User: Which surface does this nanobody cover on its target, a bacterial ArsR family transcriptional regulator?

Target: MVNSQKRVTAVFAALADPTRRRIVERLTRHGETPVTALAEPFHVSLPAISRHLRVLERARLIQRKRDGRVHRIRARRDGLQDAQKWMAQCAAIWDSNFDALDELLKTQQRKEKRR

Starting nanobody: QVQLQESGGGLVQAGGSLRLSCAASGRTDSIEFMGWFRQAPGKEREFVAAISARYGLSYDADSVKGRFAISRDNAKNTVYLQMNSLKPEDTAVYYCAAALEMDDLEDLVEWDYWGQGTQVTVSS

Expert: It covers helices and neighbouring strands, from a largely nonpolar patch around the target's Val35, Leu46 and Pro47 to a charged region around its Arg54, Glu57 and Arg64. Numbering is sequential along each chain, with no antibody scheme. All structures and outcomes here are model predictions, and real binding may differ.

User: Can I order Ser52→Ala/Tyr59→Phe/Leu105→Tyr without worrying about losing binding?

Expert: No, predicted binding drops sharply against the parent sequence, the best design so far, and no reliable pose emerges. In CDR2, Ser52 and Tyr59 only graze the target's Leu46, while CDR3's Leu105 rests on the target's Leu46 and Pro47. Tyrosine may be too bulky there.

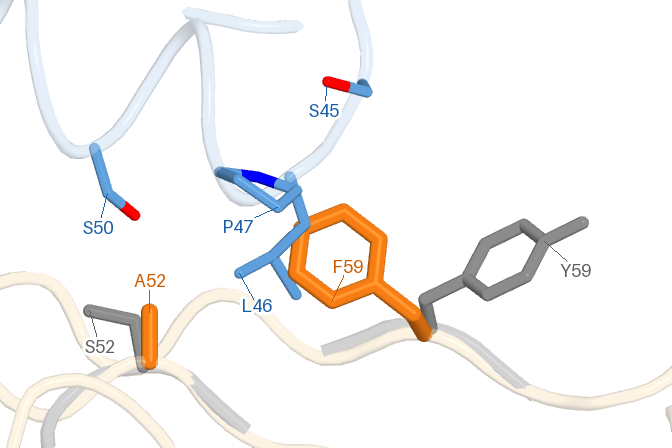
Tyr59→Phe/Ser52→Ala overlaid on the parent pose near target Leu46 and Ser50, with old side chains gray, new ones orange and target residues blue. Throughout, dashed lines are the polar contacts of just the one model drawn; the description keeps to bonds found in a majority of the models.

User: What does Ser52→Thr/Arg54→Glu/Ser58→Ala/Met102→Thr do to binding?

Expert: It greatly weakens predicted binding and leaves the pose uncertain. The binder's Arg54, in CDR2, forms a salt bridge with target Glu57, which glutamate would probably repel. CDR3's Met102, lying against target Pro47, changes too, so the cause is unclear.

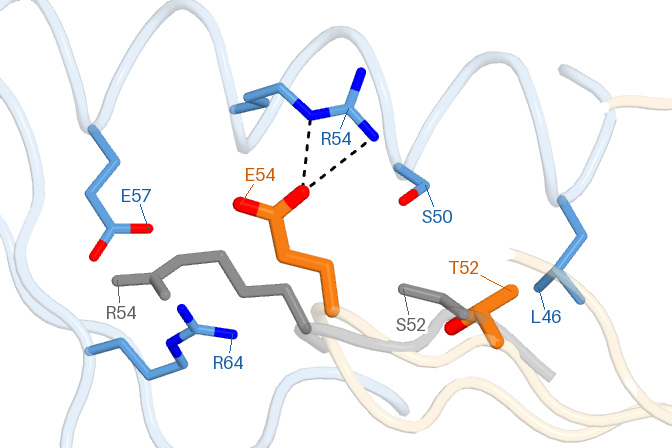
Arg54→Glu/Ser52→Thr near target Ser50, Glu57 and Arg64.

User: Does the Met102→Thr/Glu106→Ser variant still hold onto the target as well as before?

Expert: No, its predicted hold is far weaker, without a dependable pose. CDR3's Glu106 has no lasting contact, whereas Met102 touches target Pro47 and hydrogen-bonds through its backbone to target Arg51. Short, polar threonine may cover the proline poorly.

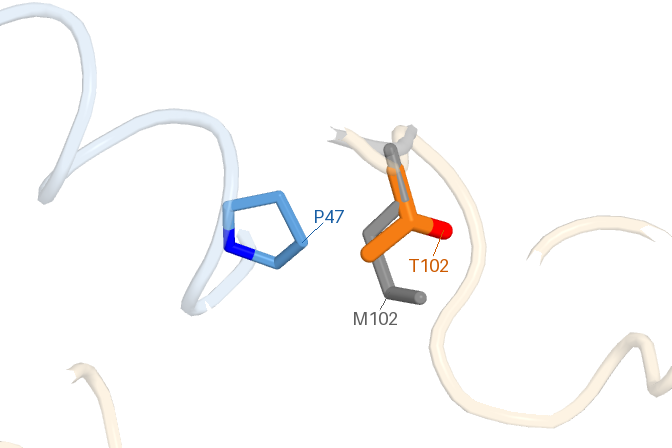
Met102→Thr overlaid on the parent pose beside target Pro47.

User: Say we engineered Arg54→Val/Ser58→Leu/Leu105→Met into the binder. Gain, loss, or no real change?

Expert: A large predicted loss, with placement unresolved. Valine cannot replace the binder arginine's salt bridge to target Glu57, and flexible methionine may fit target Leu46 and Pro47 less snugly than Leu105.

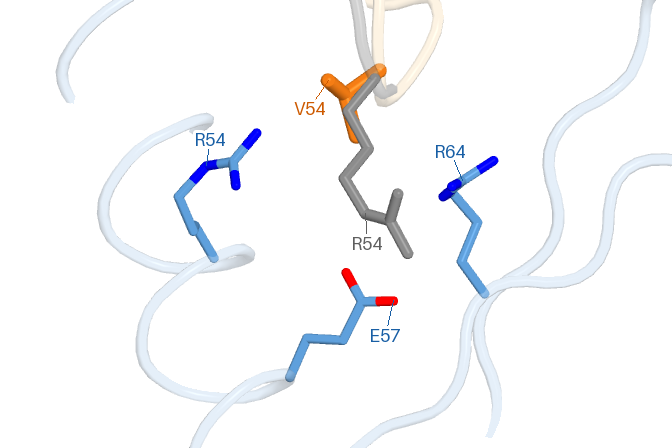
Arg54→Val near target Arg54, Glu57 and Arg64.

User: Is Arg54→Lys/Tyr55→Lys/Ser58→Arg/Tyr59→Ile safe to order?

Expert: No, binding is expected to fall steeply, and the pose is doubtful. CDR2's Tyr55 sits among target Ser50, Leu53, Arg54, Arg64 and Ile73 and hydrogen-bonds to target Glu57. Losing that ring while adding positive charge near target arginines is plausibly costly.

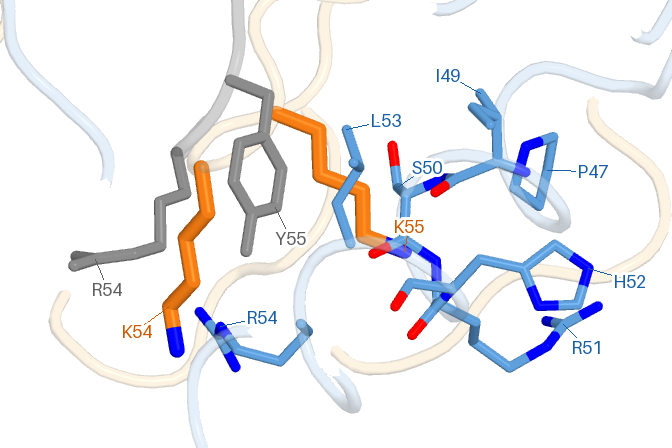
Tyr55→Lys/Arg54→Lys overlaid on the parent pose near target Ser50, Leu53 and Arg54.

User: What does Ser30→Asp/Ser52→Ala/Val109→Gly do to binding?

Expert: It strengthens predicted binding, and this becomes the parent sequence. The contacts don't explain why: binder positions 30 in CDR1 and 109 in CDR3 make no steady contact before or after, and Ala52 skims target Leu46 and Ser50 as serine did. Ser52→Ala alone seems unlikely to explain the first round's loss.

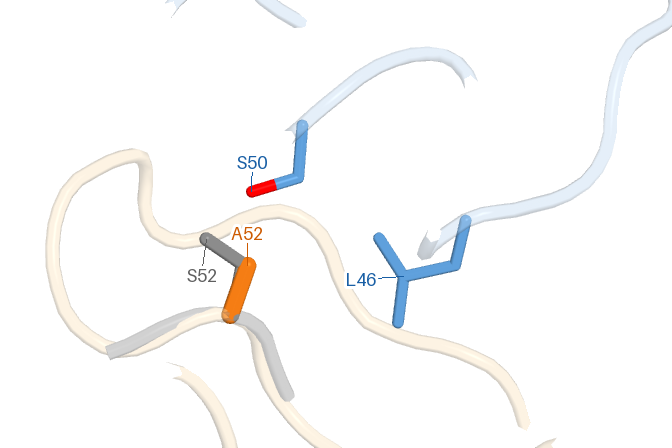
Ser52→Ala beside target Leu46 and Ser50.

User: Does Glu32→Asn/Ile51→Arg/Arg54→Ala hold on as well as that parent sequence?

Expert: No, it is modelled as far weaker, with no trustworthy pose. CDR1's Glu32 pairs with target Arg54, and the binder's own Arg54 pairs with target Glu57. Neutral replacements cannot form these salt bridges, which may account for the drop.

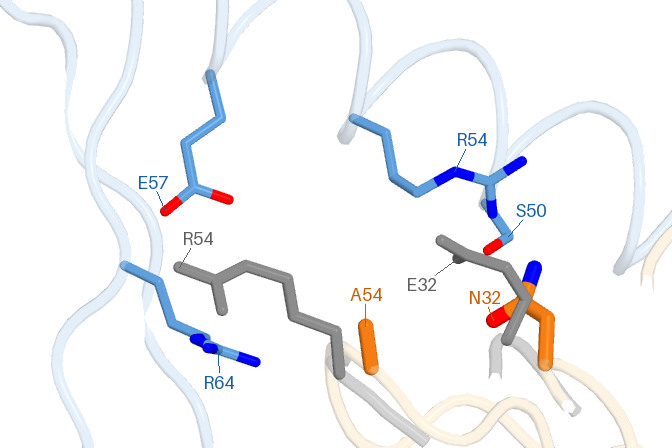
Arg54→Ala/Glu32→Asn near target Arg54, Glu57 and Arg64.

User: Say we introduced Arg54→Leu/Leu57→Ser. Gain, loss, or no real change?

Expert: A heavy predicted loss, and the docking is uncertain. CDR2's Leu57 nestles against target Val35, Thr36, Ala39, Leu46 and Ile49, a mostly greasy patch that small, polar serine would hardly fill. The salt bridge to target Glu57 is also removed, so either edit could be responsible.

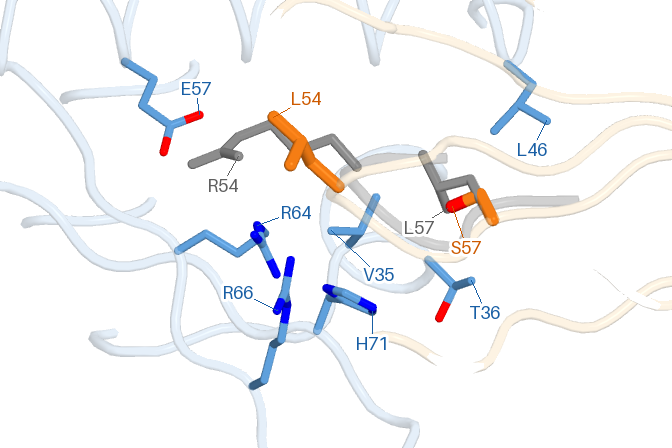
Arg54→Leu/Leu57→Ser near target Val35, Thr36, Leu46 and Glu57.

User: Can I order Tyr55→Trp/Ser58→Thr without risking binding?

Expert: Yes, predicted binding improves, and both edits join the parent sequence. Tyrosine's hydrogen bonds to target Glu57 and the backbone of target Leu53 and Arg54 give way to one with the backbone of target Ser50. Tryptophan lies against target Ser50, Leu53, Glu57, Arg64 and Ile73, and its broader ring may fill that site better. CDR2's Thr58 only brushes target Leu46, like serine, though its share cannot be separated.

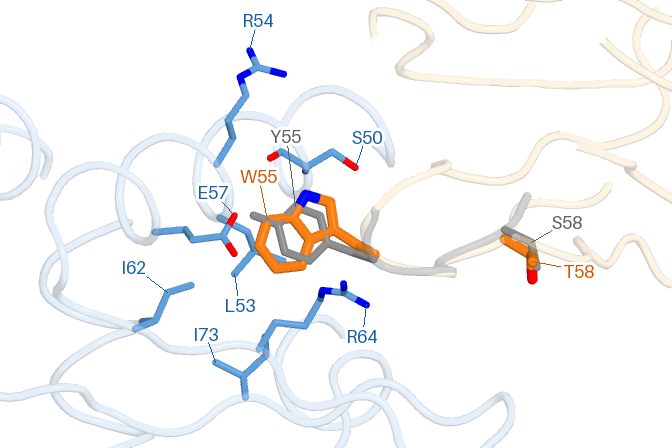
Tyr55→Trp/Ser58→Thr with target Ser50, Leu53, Glu57, Arg64 and Ile73.

User: What does Arg54→Tyr/Trp55→Ile/Leu57→Val/Asp103→Glu do to binding?

Expert: It weakens predicted binding severely, leaving no clear pose. Isoleucine lacks Trp55's ring and hydrogen-bond donor, and valine has less reach than Leu57. The edits also alter CDR3's Asp103 and the binder's Arg54, the salt-bridge partners of target Arg51 and Glu57, so no single cause stands out.

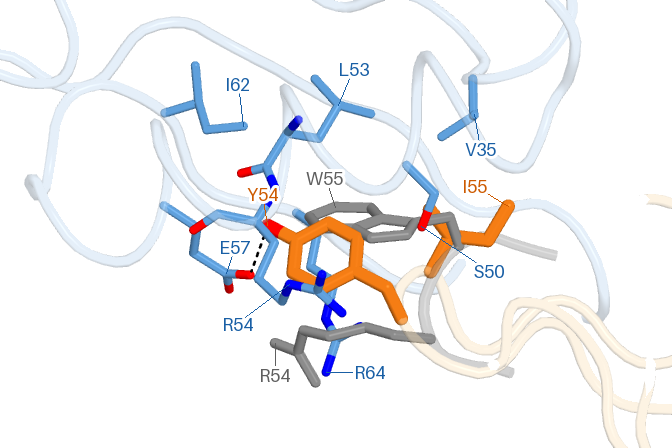
Trp55→Ile/Arg54→Tyr near target Leu53, Glu57 and Arg64.

User: Does the Glu32→Ile/Phe33→Ser/Arg54→Asn/Asp103→Ala variant keep its grip?

Expert: No, its computed grip is much weaker and its position unsure. CDR1's Phe33 covers target Leu46, Pro47 and Ser50, which serine is probably too small to do. The other edits remove the charges paired with target Arg54, Glu57 and Arg51.

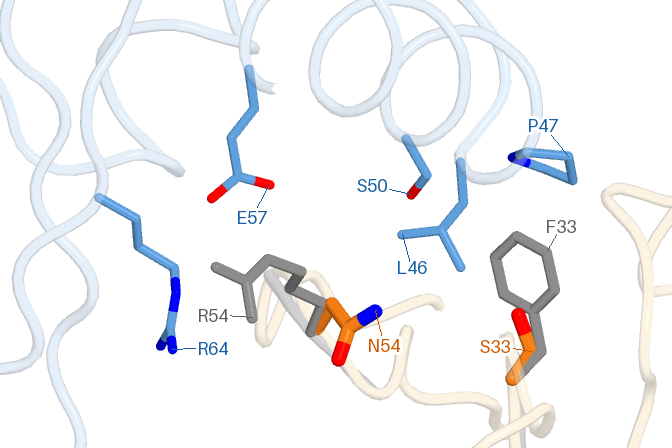
Arg54→Asn/Phe33→Ser overlaid on the parent pose near target Leu46, Pro47 and Glu57.

User: Suppose we made Arg54→Ala/Gly56→Thr/Leu57→Ile/Asp103→Asn. Gain, loss, or no real change?

Expert: A large predicted loss, without a settled pose. The charges facing target Glu57 and Arg51 disappear again. CDR2's Gly56 barely reaches target His71, but threonine there could strain the loop, and isoleucine branches differently from Leu57.

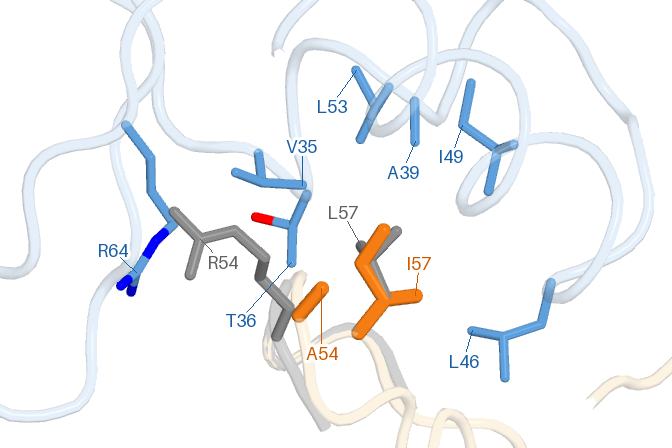
Leu57→Ile/Arg54→Ala overlaid on the parent pose near target Val35, Leu46 and Arg64.

User: Can I order Phe33→Trp/Ala50→Ile/Trp55→Leu/Leu57→Ile without losing binding?

Expert: No, expect a steep drop in predicted binding, with the pose in doubt. The charged residues remain, so shape may be the problem. Binder positions 33 and 50 grow beside target Leu46, while position 55 loses its ring against target Leu53 and Arg64.

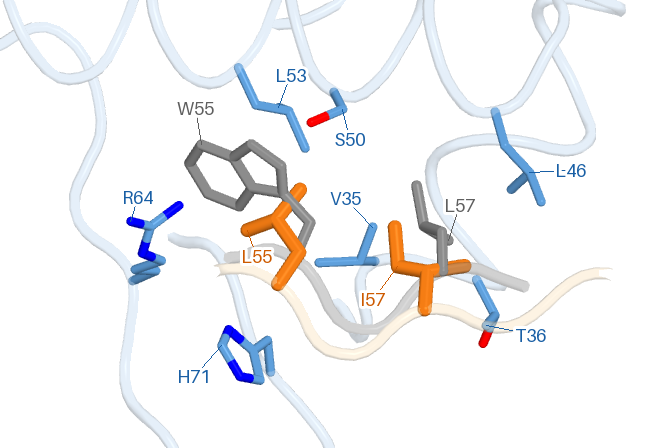
Trp55→Leu/Leu57→Ile near target Val35, Leu46, Leu53 and Arg64.

User: What does Ile51→Arg/Glu101→Arg/Met102→Thr/Asp103→Gly do to binding?

Expert: It greatly reduces predicted binding, and no convincing pose remains. CDR3's Glu101 lightly touches target Arg54, and Asp103 pairs with target Arg51. Making this loop more positive plausibly suits those arginines poorly, although Met102→Thr also features in earlier losses.

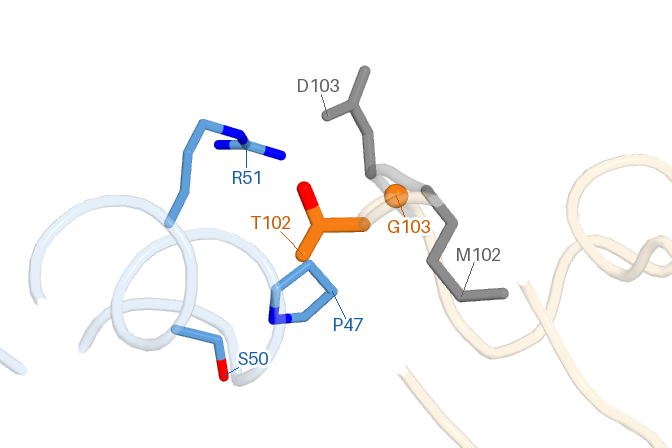
Met102→Thr/Asp103→Gly overlaid on the parent pose near target Pro47 and Arg51.

User: Does Met34→Val/Ala53→Val/Met102→Leu/Asp104→Ser hold on as well as before?

Expert: Yes, and even better in the prediction, so it becomes the parent sequence. Met102's backbone hydrogen bond to target Arg51 gives way to Leu102 resting on target Pro47. Leucine may offer the proline a nonpolar surface that threonine cannot. The other edits, one in each CDR, have no steady contact before or after, but could help indirectly.

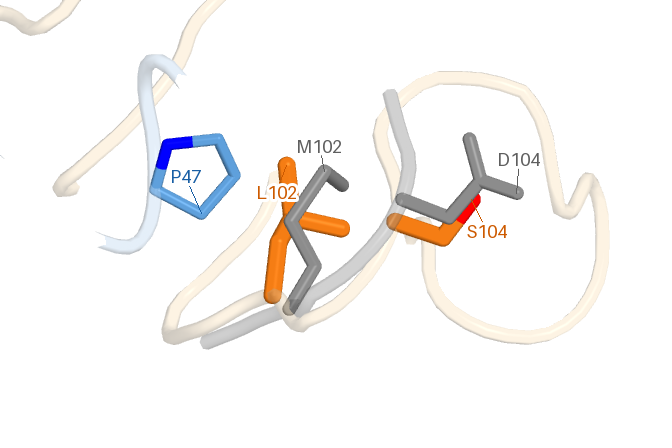
Met102→Leu/Asp104→Ser with target Pro47.

User: Say we engineered in Ala50→Gly/Ala52→Lys/Arg54→Ser/Tyr59→Ser. Gain, loss, or no real change?

Expert: A large predicted loss, with no reliable placement. The binder's Ala52 and Tyr59 now lean on target Leu46, where lysine may crowd and serine may leave a gap. The binder's Arg54 also gives up its salt bridge to target Glu57.

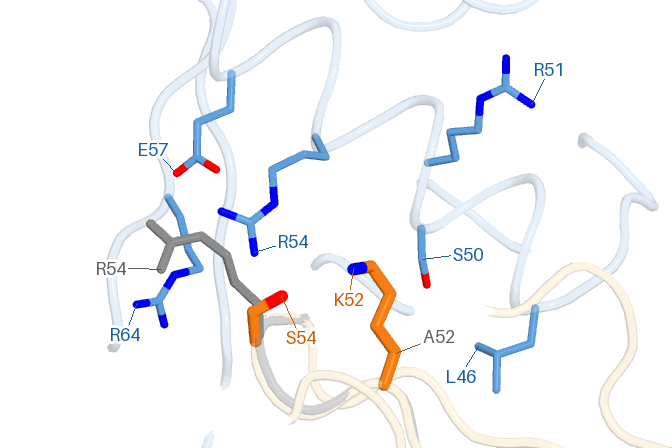
Arg54→Ser/Ala52→Lys overlaid on the parent pose near target Leu46, Ser50 and Glu57.

User: Which design comes out best overall?

Expert: The one carrying Ser30→Asp/Met34→Val/Ser52→Ala/Ala53→Val/Tyr55→Trp/Ser58→Thr/Met102→Leu/Asp104→Ser/Val109→Gly. Its predicted binding is far better than the start's, with moderate confidence in the interface.

Final nanobody: QVQLQESGGGLVQAGGSLRLSCAASGRTDDIEFVGWFRQAPGKEREFVAAIAVRWGLTYDADSVKGRFAISRDNAKNTVYLQMNSLKPEDTAVYYCAAALELDSLEDLGEWDYWGQGTQVTVSS

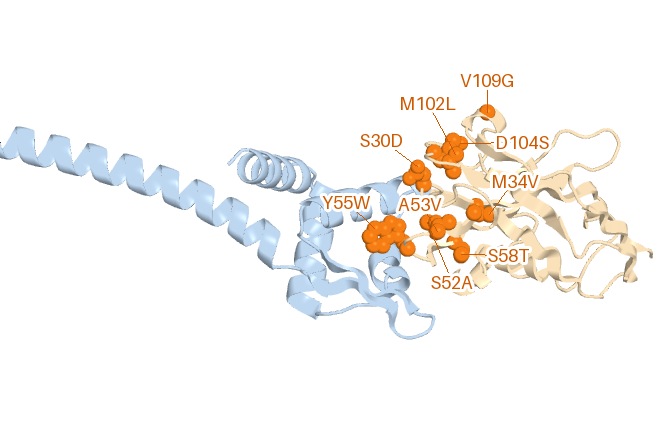
The final complex, with the target pale blue, the binder pale orange and side chains that differ from the start as orange spheres.

User: What does this target want from a binder?

Expert: The predictions favor nonpolar cover for target Leu46 and Pro47, supplied by the binder's Phe33, Ala52, Tyr59, Leu102 and Leu105, with Leu57 extending to the patch around target Val35. They favor a large aromatic residue at binder position 55, where tryptophan meets target Leu53, Ile62, Arg64 and Ile73.

They also favor complementary charges: binder Glu32 for target Arg54, and binder Arg54 for target Glu57, despite the target arginines nearby. Asp103 is retained, though its salt bridge is absent from the final model.

The predictions disfavor variants that replace the binder's Arg54 or Leu57, remove the ring at 55, put threonine at 102 or add positive charge near the target's arginines. Every edit comes bundled with others, so these preferences remain inferences.